Mutating a nanobody against a polymerase beta nucleotidyltransferase domain

The target is a polymerase beta nucleotidyltransferase domain-containing protein from Chloroflexota.

Target sequence: MALDITPEQMAVYQATARRRRQQKAQALAARHQRAWQVAREGAQLLKERFGARRVVVFGSALFPEKFYVRSDVDLAVWGVPERLYYRAVSRLLSLDPGISVDLVEAELAPPELLATIEREGVVL

Starting nanobody, numbered sequentially along the chain: QVQLQESGGGLVQAGGSLRLSCAASGRGFSIISMGWFRQAPGTEREFVAAIRWSSGTTYYADSVKGRFTISIDKAKNTVYLQMNSLKPEDTAVYYCAARTRGRDGMQRLYWGQGTQVTVSS

Here is the predicted structure of the unmutated complex.
């Protein structure tokens, strides 16, 4: 049995591959939109319920082409008391079970990371 | 990068006790704090207890204060949760969490796979 791919079969394979790439891109864009919703809702929650003076989103969420299926939302926060950190994490995780949030206490960030957050991040 | 191994879950009668353990392993990180969360079917994952690695300062959810005690063994990179006076409402999957700092300075939160605790009346 010969394994041949006709021009017609190749066209079907190429069309299927294009459709799958488009569907994947649409899903990642939708996930990116949800990630930004989580970031904005999380920032509001941190300020209203947990004492945050300032919240900055940074990292891969800033760049749609770098935001993959397992990418987290990175938030830097100022002013959240240490005793409330894990309670804040619990509430942030409840916003969307498909979107993980890494919460960085800016007071504990090393200078190089803090400079990157300040330069590249978006204040919420 | 960081792996968390939970143990100690099981079935226990109301009023009984269990001790959960969670060991952190891997390279290129330091532990800022570790803690425990729990999730019952149909509910949100909730905070239970946490301990700051450097100071030993502890924090508890109101529902477990006085009954649960969190502690650490720094030499083993292990956190423990002693659960006394257990109630049926303590039934949940218990998740270990570790807040770490990597060599790049990034703070990251890692999760264990969970251990089931079932408290029968």
């Amino acid at each position: 049995m010969a394994l041949d791919i006709t021009p017609e079969q190749m066209a079907v394979y190429q069309a299927t591959a294009r459709r799958r790439r488009q569907q994947k891109a649409q899903a990642l864009a939708a996930r990116h939109q949800r990630a930004w919703q989580v970031a904005r809702e999380g920032a509001q929650l941190l300020k209203e319920r947990f004492g945050a003076r300032r919240v900055v989103v940074f990292g891969s969420a800033l760049f749609p082409e770098k935001f993959y299926v397992r990418s987290d939302v990175d938030l830097a926060v100022w002013g959240v008391p240490e005793r409330l950190y894990y309670r804040a994490v619990s509430r942030l995780l409840s916003l969307d079970p498909g979107i993980s949030v890494d919460l960085v206490e800016a007071e504990l960030a090393p200078p190089e990371l803090l400079a990157t957050i300040e330069r590249e991040g978006v204040v919420l | 990068q960081v792996q968390l191994q939970e143990s100690g879950g099981g079935l226990v009668q109301a009023g009984g006790s269990l001790r959960l353990s969670c060991a952190a392993s891997g390279r290129g990180f330091s532990i800022i704090s570790m803690g425990w969360f729990r999730q019952a079917p149909g509910t949100e994952r909730e905070f239970v207890a946490a301990i700051r690695w450097s100071s030993g300062t502890t924090y508890y959810a109101d529902s477990v204060k006085g009954r649960f005690t969190i502690s650490i063994d720094k030499a083993k990179n292990t956190v423990y949760l002693q659960m006394n006076s257990l109630k049926p409402e303590d039934t949940a999957v218990y998740y270990c969490a570790a807040r770490t700092r990597g060599r790049d300075g990034m703070q990251r939160l890692y999760w264990g796979q969970g251990t089931q605790v079932t408290v029968s009346s």

All structures are computed, and the effect of each mutation is inferred from the predicted interface rather than measured.

Round 1. Tyr59Thr shortens a CDR2 residue that hydrogen bonds to target Glu82 and rests against both Glu82 and Arg83. Benchmarked against the starting design, the variant ranks lower for predicted binding and is dropped. It has no reliably modelled position on the target, so its contacts cannot be read, but threonine is probably too short to reach as tyrosine does.

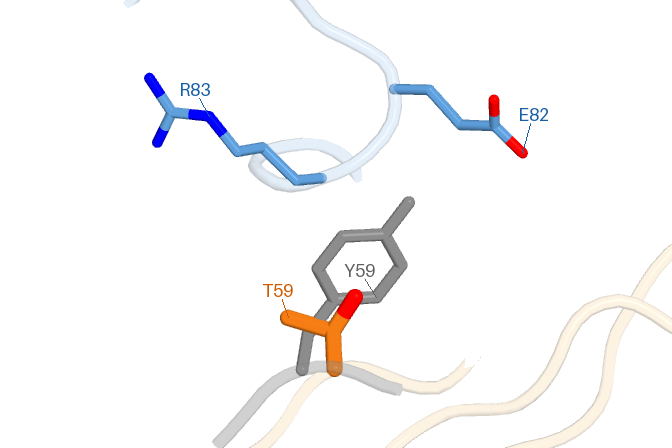
Tyr59Thr, with the old side chain in gray, the new one in orange, and target Glu82 and Arg83 in blue. Only one of the repeated predictions is pictured each time, with dashes for its possible hydrogen bonds; a bond that most other predictions lack is treated as absent in the text.

Round 2. Tyr59Val replaces the same tyrosine, while Arg108Tyr changes a CDR3 residue that grazes target Asp102. The prediction for the pair is a probable impairment, and the starting design stays. Placement on the target is again uncertain. Losing Tyr59 is a plausible cause, given round 1, though the two mutations cannot be separated.

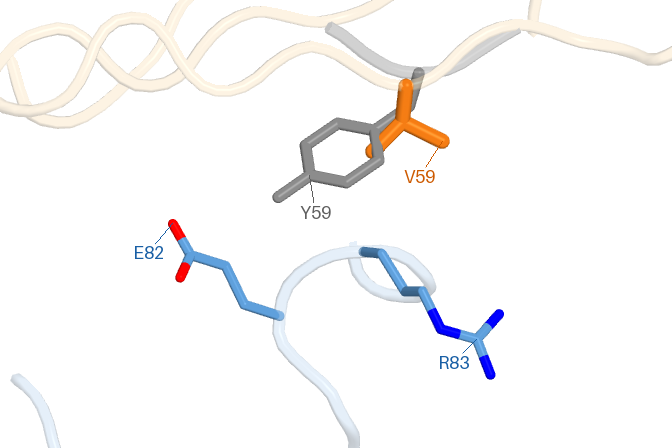
Tyr59Val beside target Glu82 and Arg83.

Round 3. Arg52Ile, in CDR2, replaces an arginine that lies against target Glu82 and forms a salt bridge with it. The mutation is predicted to leave the nanobody far better able to bind, and the variant becomes the running best. Ile52 still touches Glu82, and binder framework residues Arg45 and Trp111 gain packing against target Leu93 and Val89, respectively. Exposed salt bridges often contribute little, and a compact nonpolar residue may let the target helix settle more closely.

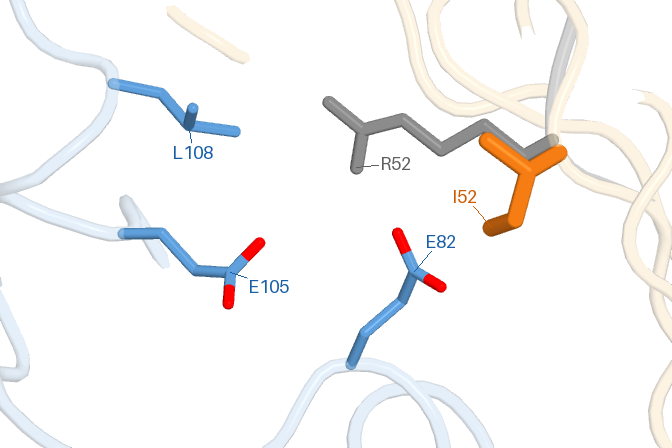
Arg52Ile with target Glu82, Glu105 and Leu108.

Round 4. Ile52Thr puts a smaller, polar side chain where isoleucine meets target Glu82. Compared with the running best, the variant ranks lower for computed binding, so Ile52 stays. Threonine hydrogen bonds to Glu82, but binder Tyr59 loses its own bond to that residue, and binder Arg45 leaves target Leu93. The new hydrogen bond may simply displace a more useful one.

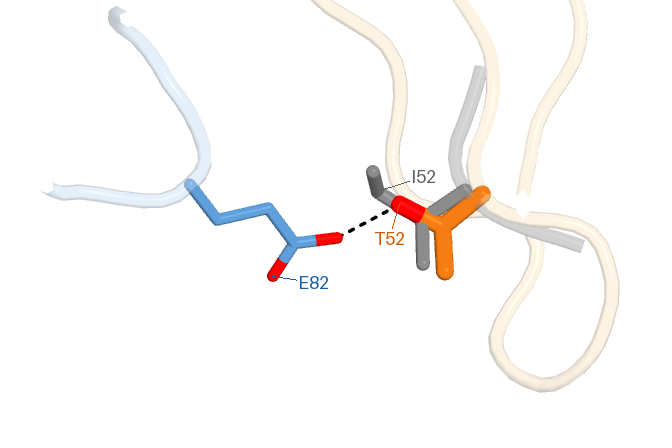
Ile52Thr next to target Glu82.

Round 5. Arg99Lys alters a CDR3 residue that lies against target Tyr85 and Glu105 and forms a salt bridge with the latter. The modelled effect is a probable improvement, and Lys99 joins Ile52 in the running best. Lysine keeps the salt bridge and the Tyr85 contact but no longer packs against Glu105. Its slimmer tip may fit more easily than arginine's broad guanidinium group.

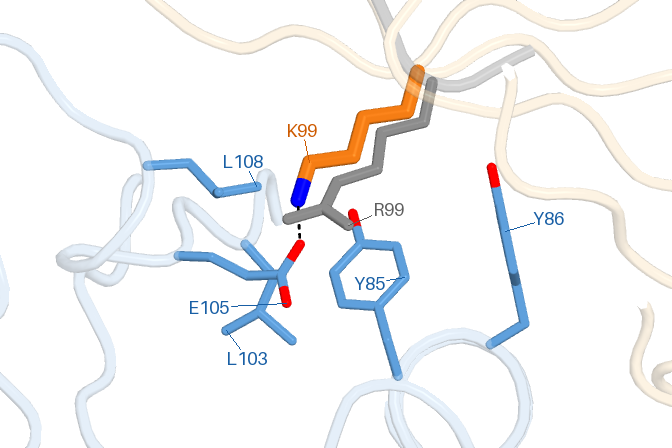
Arg99Lys among target Tyr85, Tyr86 and Glu105.

Round 6. Arg101Met replaces a CDR3 residue that hydrogen bonds to the backbone of target Leu108. The variant is expected to be about as able to bind as the running best, and is not kept. Met101 and binder Ile32 both now lean on Leu108, so nonpolar contact may make up for the missing bond.

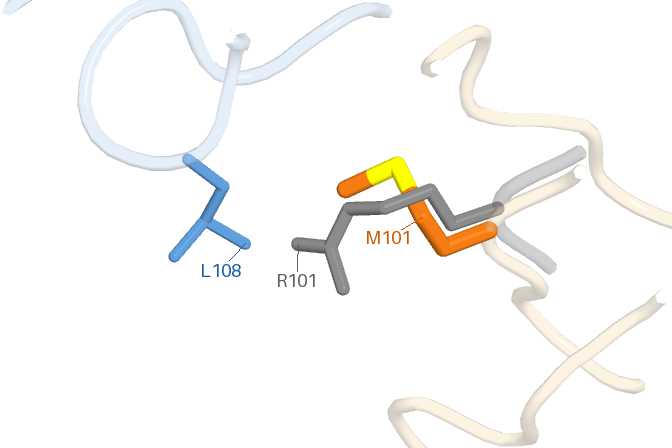
Arg101Met beside target Leu108.

Round 7. Ser33Gln changes a CDR1 residue that nestles against target Tyr86, hydrogen bonding through both side chain and backbone. With it comes Met106Arg in CDR3, where methionine touches target Phe58, Asp74, Val104 and Leu113. Against the running best, the variant ranks far lower for predicted binding and is discarded. Gln33 loses the side-chain bond, while Arg106 forms a salt bridge with Asp74 but leaves Phe58 and Val104. Framework contacts with target Ser90 and Leu93 also go. Crowding at Tyr86 or placing a charge in a largely nonpolar patch could each be responsible.

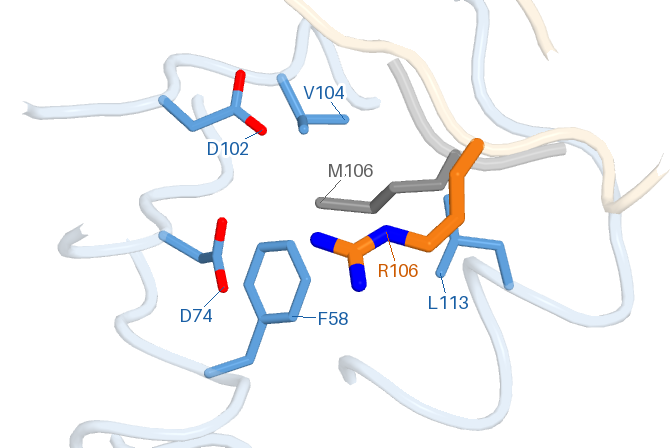
Met106Arg with target Phe58, Asp74, Val104 and Leu113.

Round 8. Gly105Ser adds a side chain where CDR3 only brushes target Pro110 and Leu113. The computed result is a probable impairment, so glycine stays. Serine rests on Pro110 and binder Gln107 gains a bond to the backbone of target Leu103, but some packing against target Val89, Leu93 and Val104 is lost. Glycine may permit a loop shape that serine disfavors.

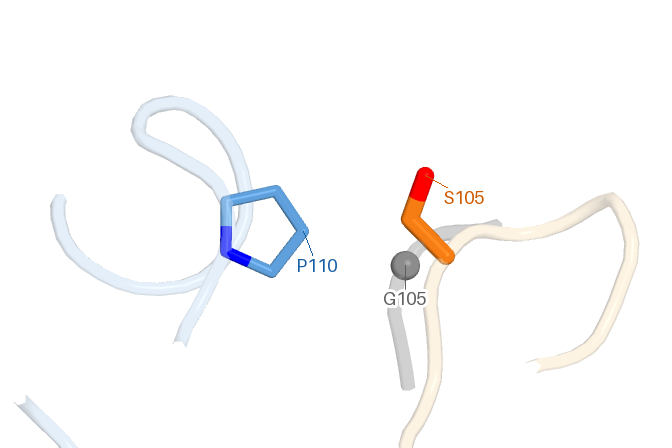
Gly105Ser next to target Pro110.

Round 9. Lys99Tyr puts an aromatic ring in place of the lysine that touches target Tyr85 and pairs with Glu105. The nanobody is predicted to bind about as well as before, and Lys99 remains. Tyrosine lies against target Tyr85, Tyr86 and Glu105, with backbone-mediated hydrogen bonds to the latter two. Binder Gln107 gains contact with target Leu108 and Ala109, while binder Arg45 and Met106 lose some packing. The gains seem to balance the losses, suggesting that a positive charge is optional here.

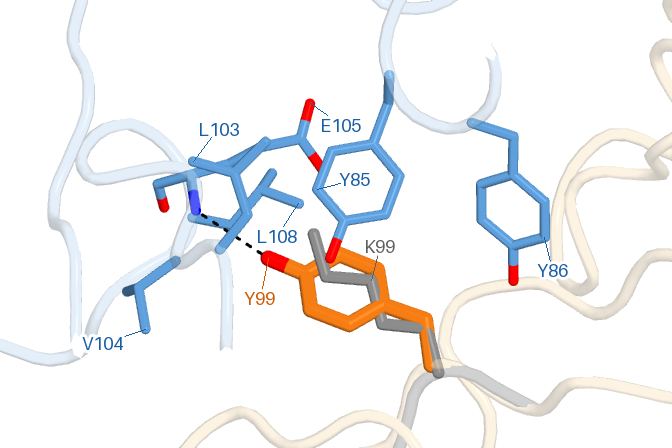
Lys99Tyr among target Tyr85, Tyr86 and Glu105.

Round 10. Thr57Ser trims a CDR2 residue at the fringe of target Glu82, and Arg101Ile replaces the arginine bonded to the backbone of target Leu108. Benchmarked against the running best, the pair ranks about equally for predicted binding and is not adopted. Both new residues only skim those neighbors, and binder Met106 slips off target Phe58 and Val104. Together with round 6, this suggests that position 101 is tolerant.

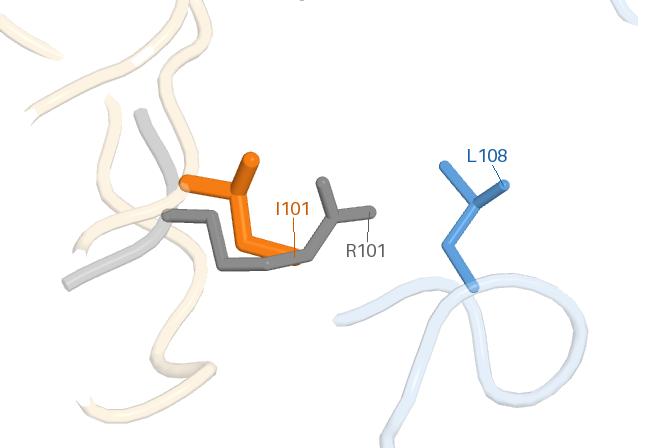
Arg101Ile beside target Leu108.

Round 11. Ser33Glu brings a longer, charged side chain to the serine that hydrogen bonds with target Tyr86. The prediction is a probable impairment, and a large one, so serine stays. Glutamate keeps the backbone bond and packing but loses the side-chain bond, and binder Arg45 leaves target Leu93. This spot appears to suit a small hydroxyl, whereas a carboxylate may be costly to shield from water.

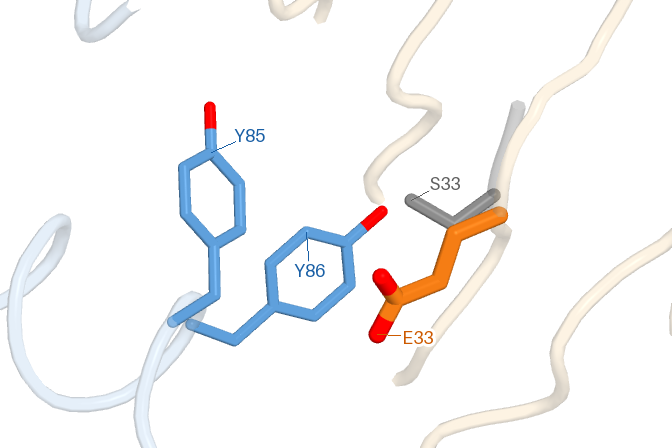
Ser33Glu with target Tyr85 and Tyr86.

Round 12. Lys99His and Leu109Met both alter CDR3, where lysine engages target Tyr85 and Glu105 and leucine touches target Val89. Together they are expected to leave the nanobody better able to bind, and both enter the running best. His99 hydrogen bonds to Tyr85 and lies against it, Tyr86 and Glu105, while Met109 reaches both target tyrosines as well as Val89. Binder Ile32 gains contact with target Leu108, and binder Met34 a backbone hydrogen bond to Tyr86. Fuller packing around the tyrosines probably outweighs the lost salt bridge, though neither mutation can be credited alone.

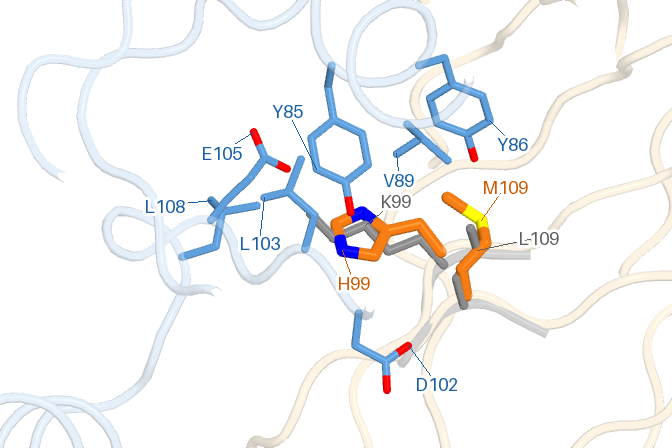
Lys99His and Leu109Met around target Tyr85, Tyr86, Val89 and Glu105.

Round 13. Gln107Val and Arg108Lys change adjacent CDR3 residues. The glutamine rests on target Val104 and bonds to the backbone of Glu105, while the arginine now forms a salt bridge with target Asp102. Set against the running best, the variant ranks lower for modelled binding and is dropped. Lys108 preserves the bridge, but Val107 makes only glancing contact, and binder His99 and Met106 lose some packing. Valine's short side chain, which cannot hydrogen bond, is the likelier cause, although it is not tested alone.

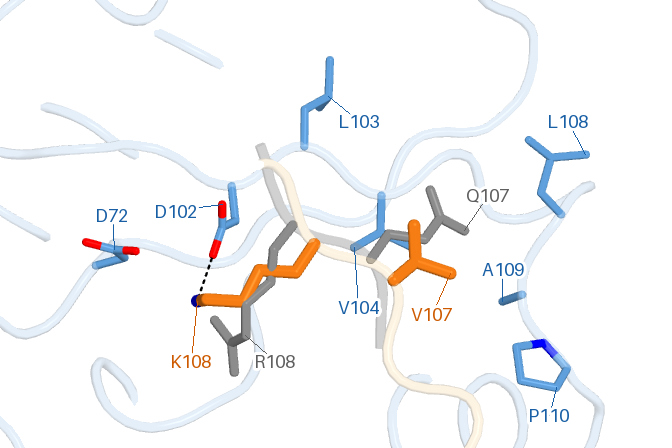
Gln107Val and Arg108Lys near target Asp102, Val104, Leu108 and Pro110.

Round 14. Ser33Glu returns, now alongside His99 and Met109, and again replaces the serine bonded to target Tyr86. The computed effect is a probable impairment, and the running best stands. The side-chain bond disappears once more. Binder Ala97 and His99 gain contacts with Tyr86, but binder Met34 loses its bond there and the framework loosens at target Val89 and Ser90. The preference for serine seems to survive the change of surroundings.

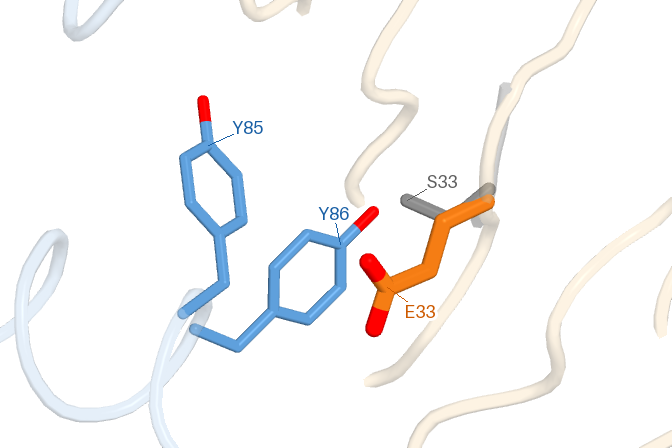
Ser33Glu beside target Tyr85 and Tyr86.

Round 15. Tyr59Trp enlarges the ring that meets target Glu82 and Arg83, and Arg101Leu replaces the arginine bonded to target Leu108. The pair is predicted to leave the nanobody far less able to bind, and is rejected. Trp59 keeps the packing but not the hydrogen bond to Glu82, and Leu101 finds no lasting contact. Binder His99 gains a backbone bond to target Tyr86, but contacts with target Asp74, Val89 and Ser90 are lost. Since position 101 accepts other nonpolar residues, tryptophan is the stronger suspect.

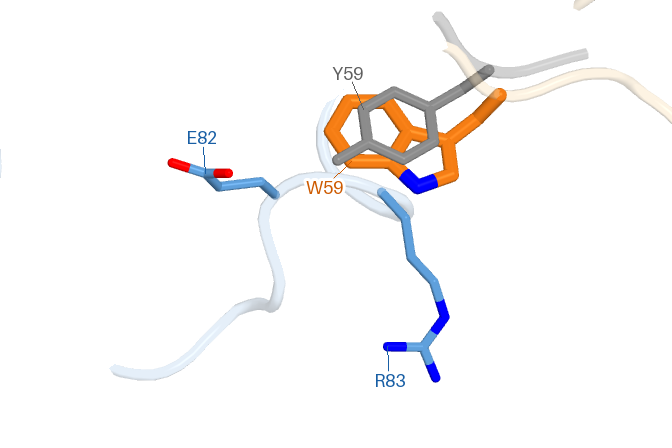
Tyr59Trp with target Glu82 and Arg83.

The overall best design comes from round 12. It carries Arg52Ile, Arg99His and Leu109Met relative to the start, and ranks far above it for predicted binding, with a confidently modelled interface.

Final sequence: QVQLQESGGGLVQAGGSLRLSCAASGRGFSIISMGWFRQAPGTEREFVAAIIWSSGTTYYADSVKGRFTISIDKAKNTVYLQMNSLKPEDTAVYYCAAHTRGRDGMQRMYWGQGTQVTVSS

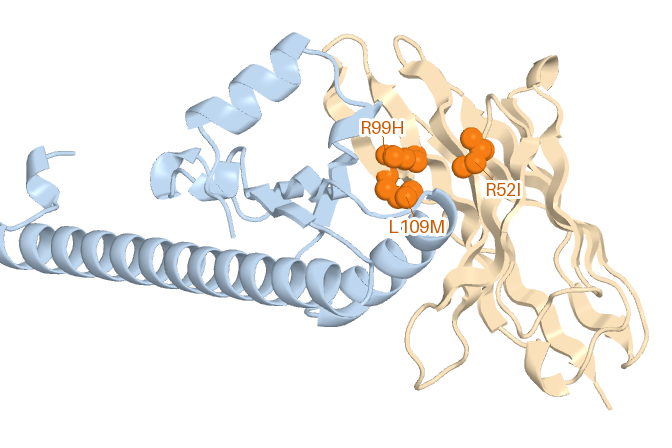
The final complex, with the target in pale blue, the nanobody in pale orange, and side chains that differ from the start as orange spheres.

The predictions favor a binder that closely wraps the target helix from Glu82 to Ser94, especially Tyr85 and Tyr86. On the nanobody, that means a small hydroxyl at position 33, histidine at 99 together with methionine at 109, a compact nonpolar residue at 52, and tyrosine at 59 for both packing and hydrogen bonding. Framework residues Phe37, Phe47 and Trp111 add aromatic contact, though no alternatives are tested. Beside the helix, the favored CDR3 keeps flexible Gly105, nonpolar Met106, Gln107 to reach the target backbone, and a positive residue at 108 facing target Asp102. Binder position 101 appears more forgiving.

The predictions argue against long side chains at binder position 33, arginine or threonine at 52, serine at 105, and replacing Tyr59. They also suggest that a new salt bridge or hydrogen bond is worth little here if it disturbs the surrounding fit.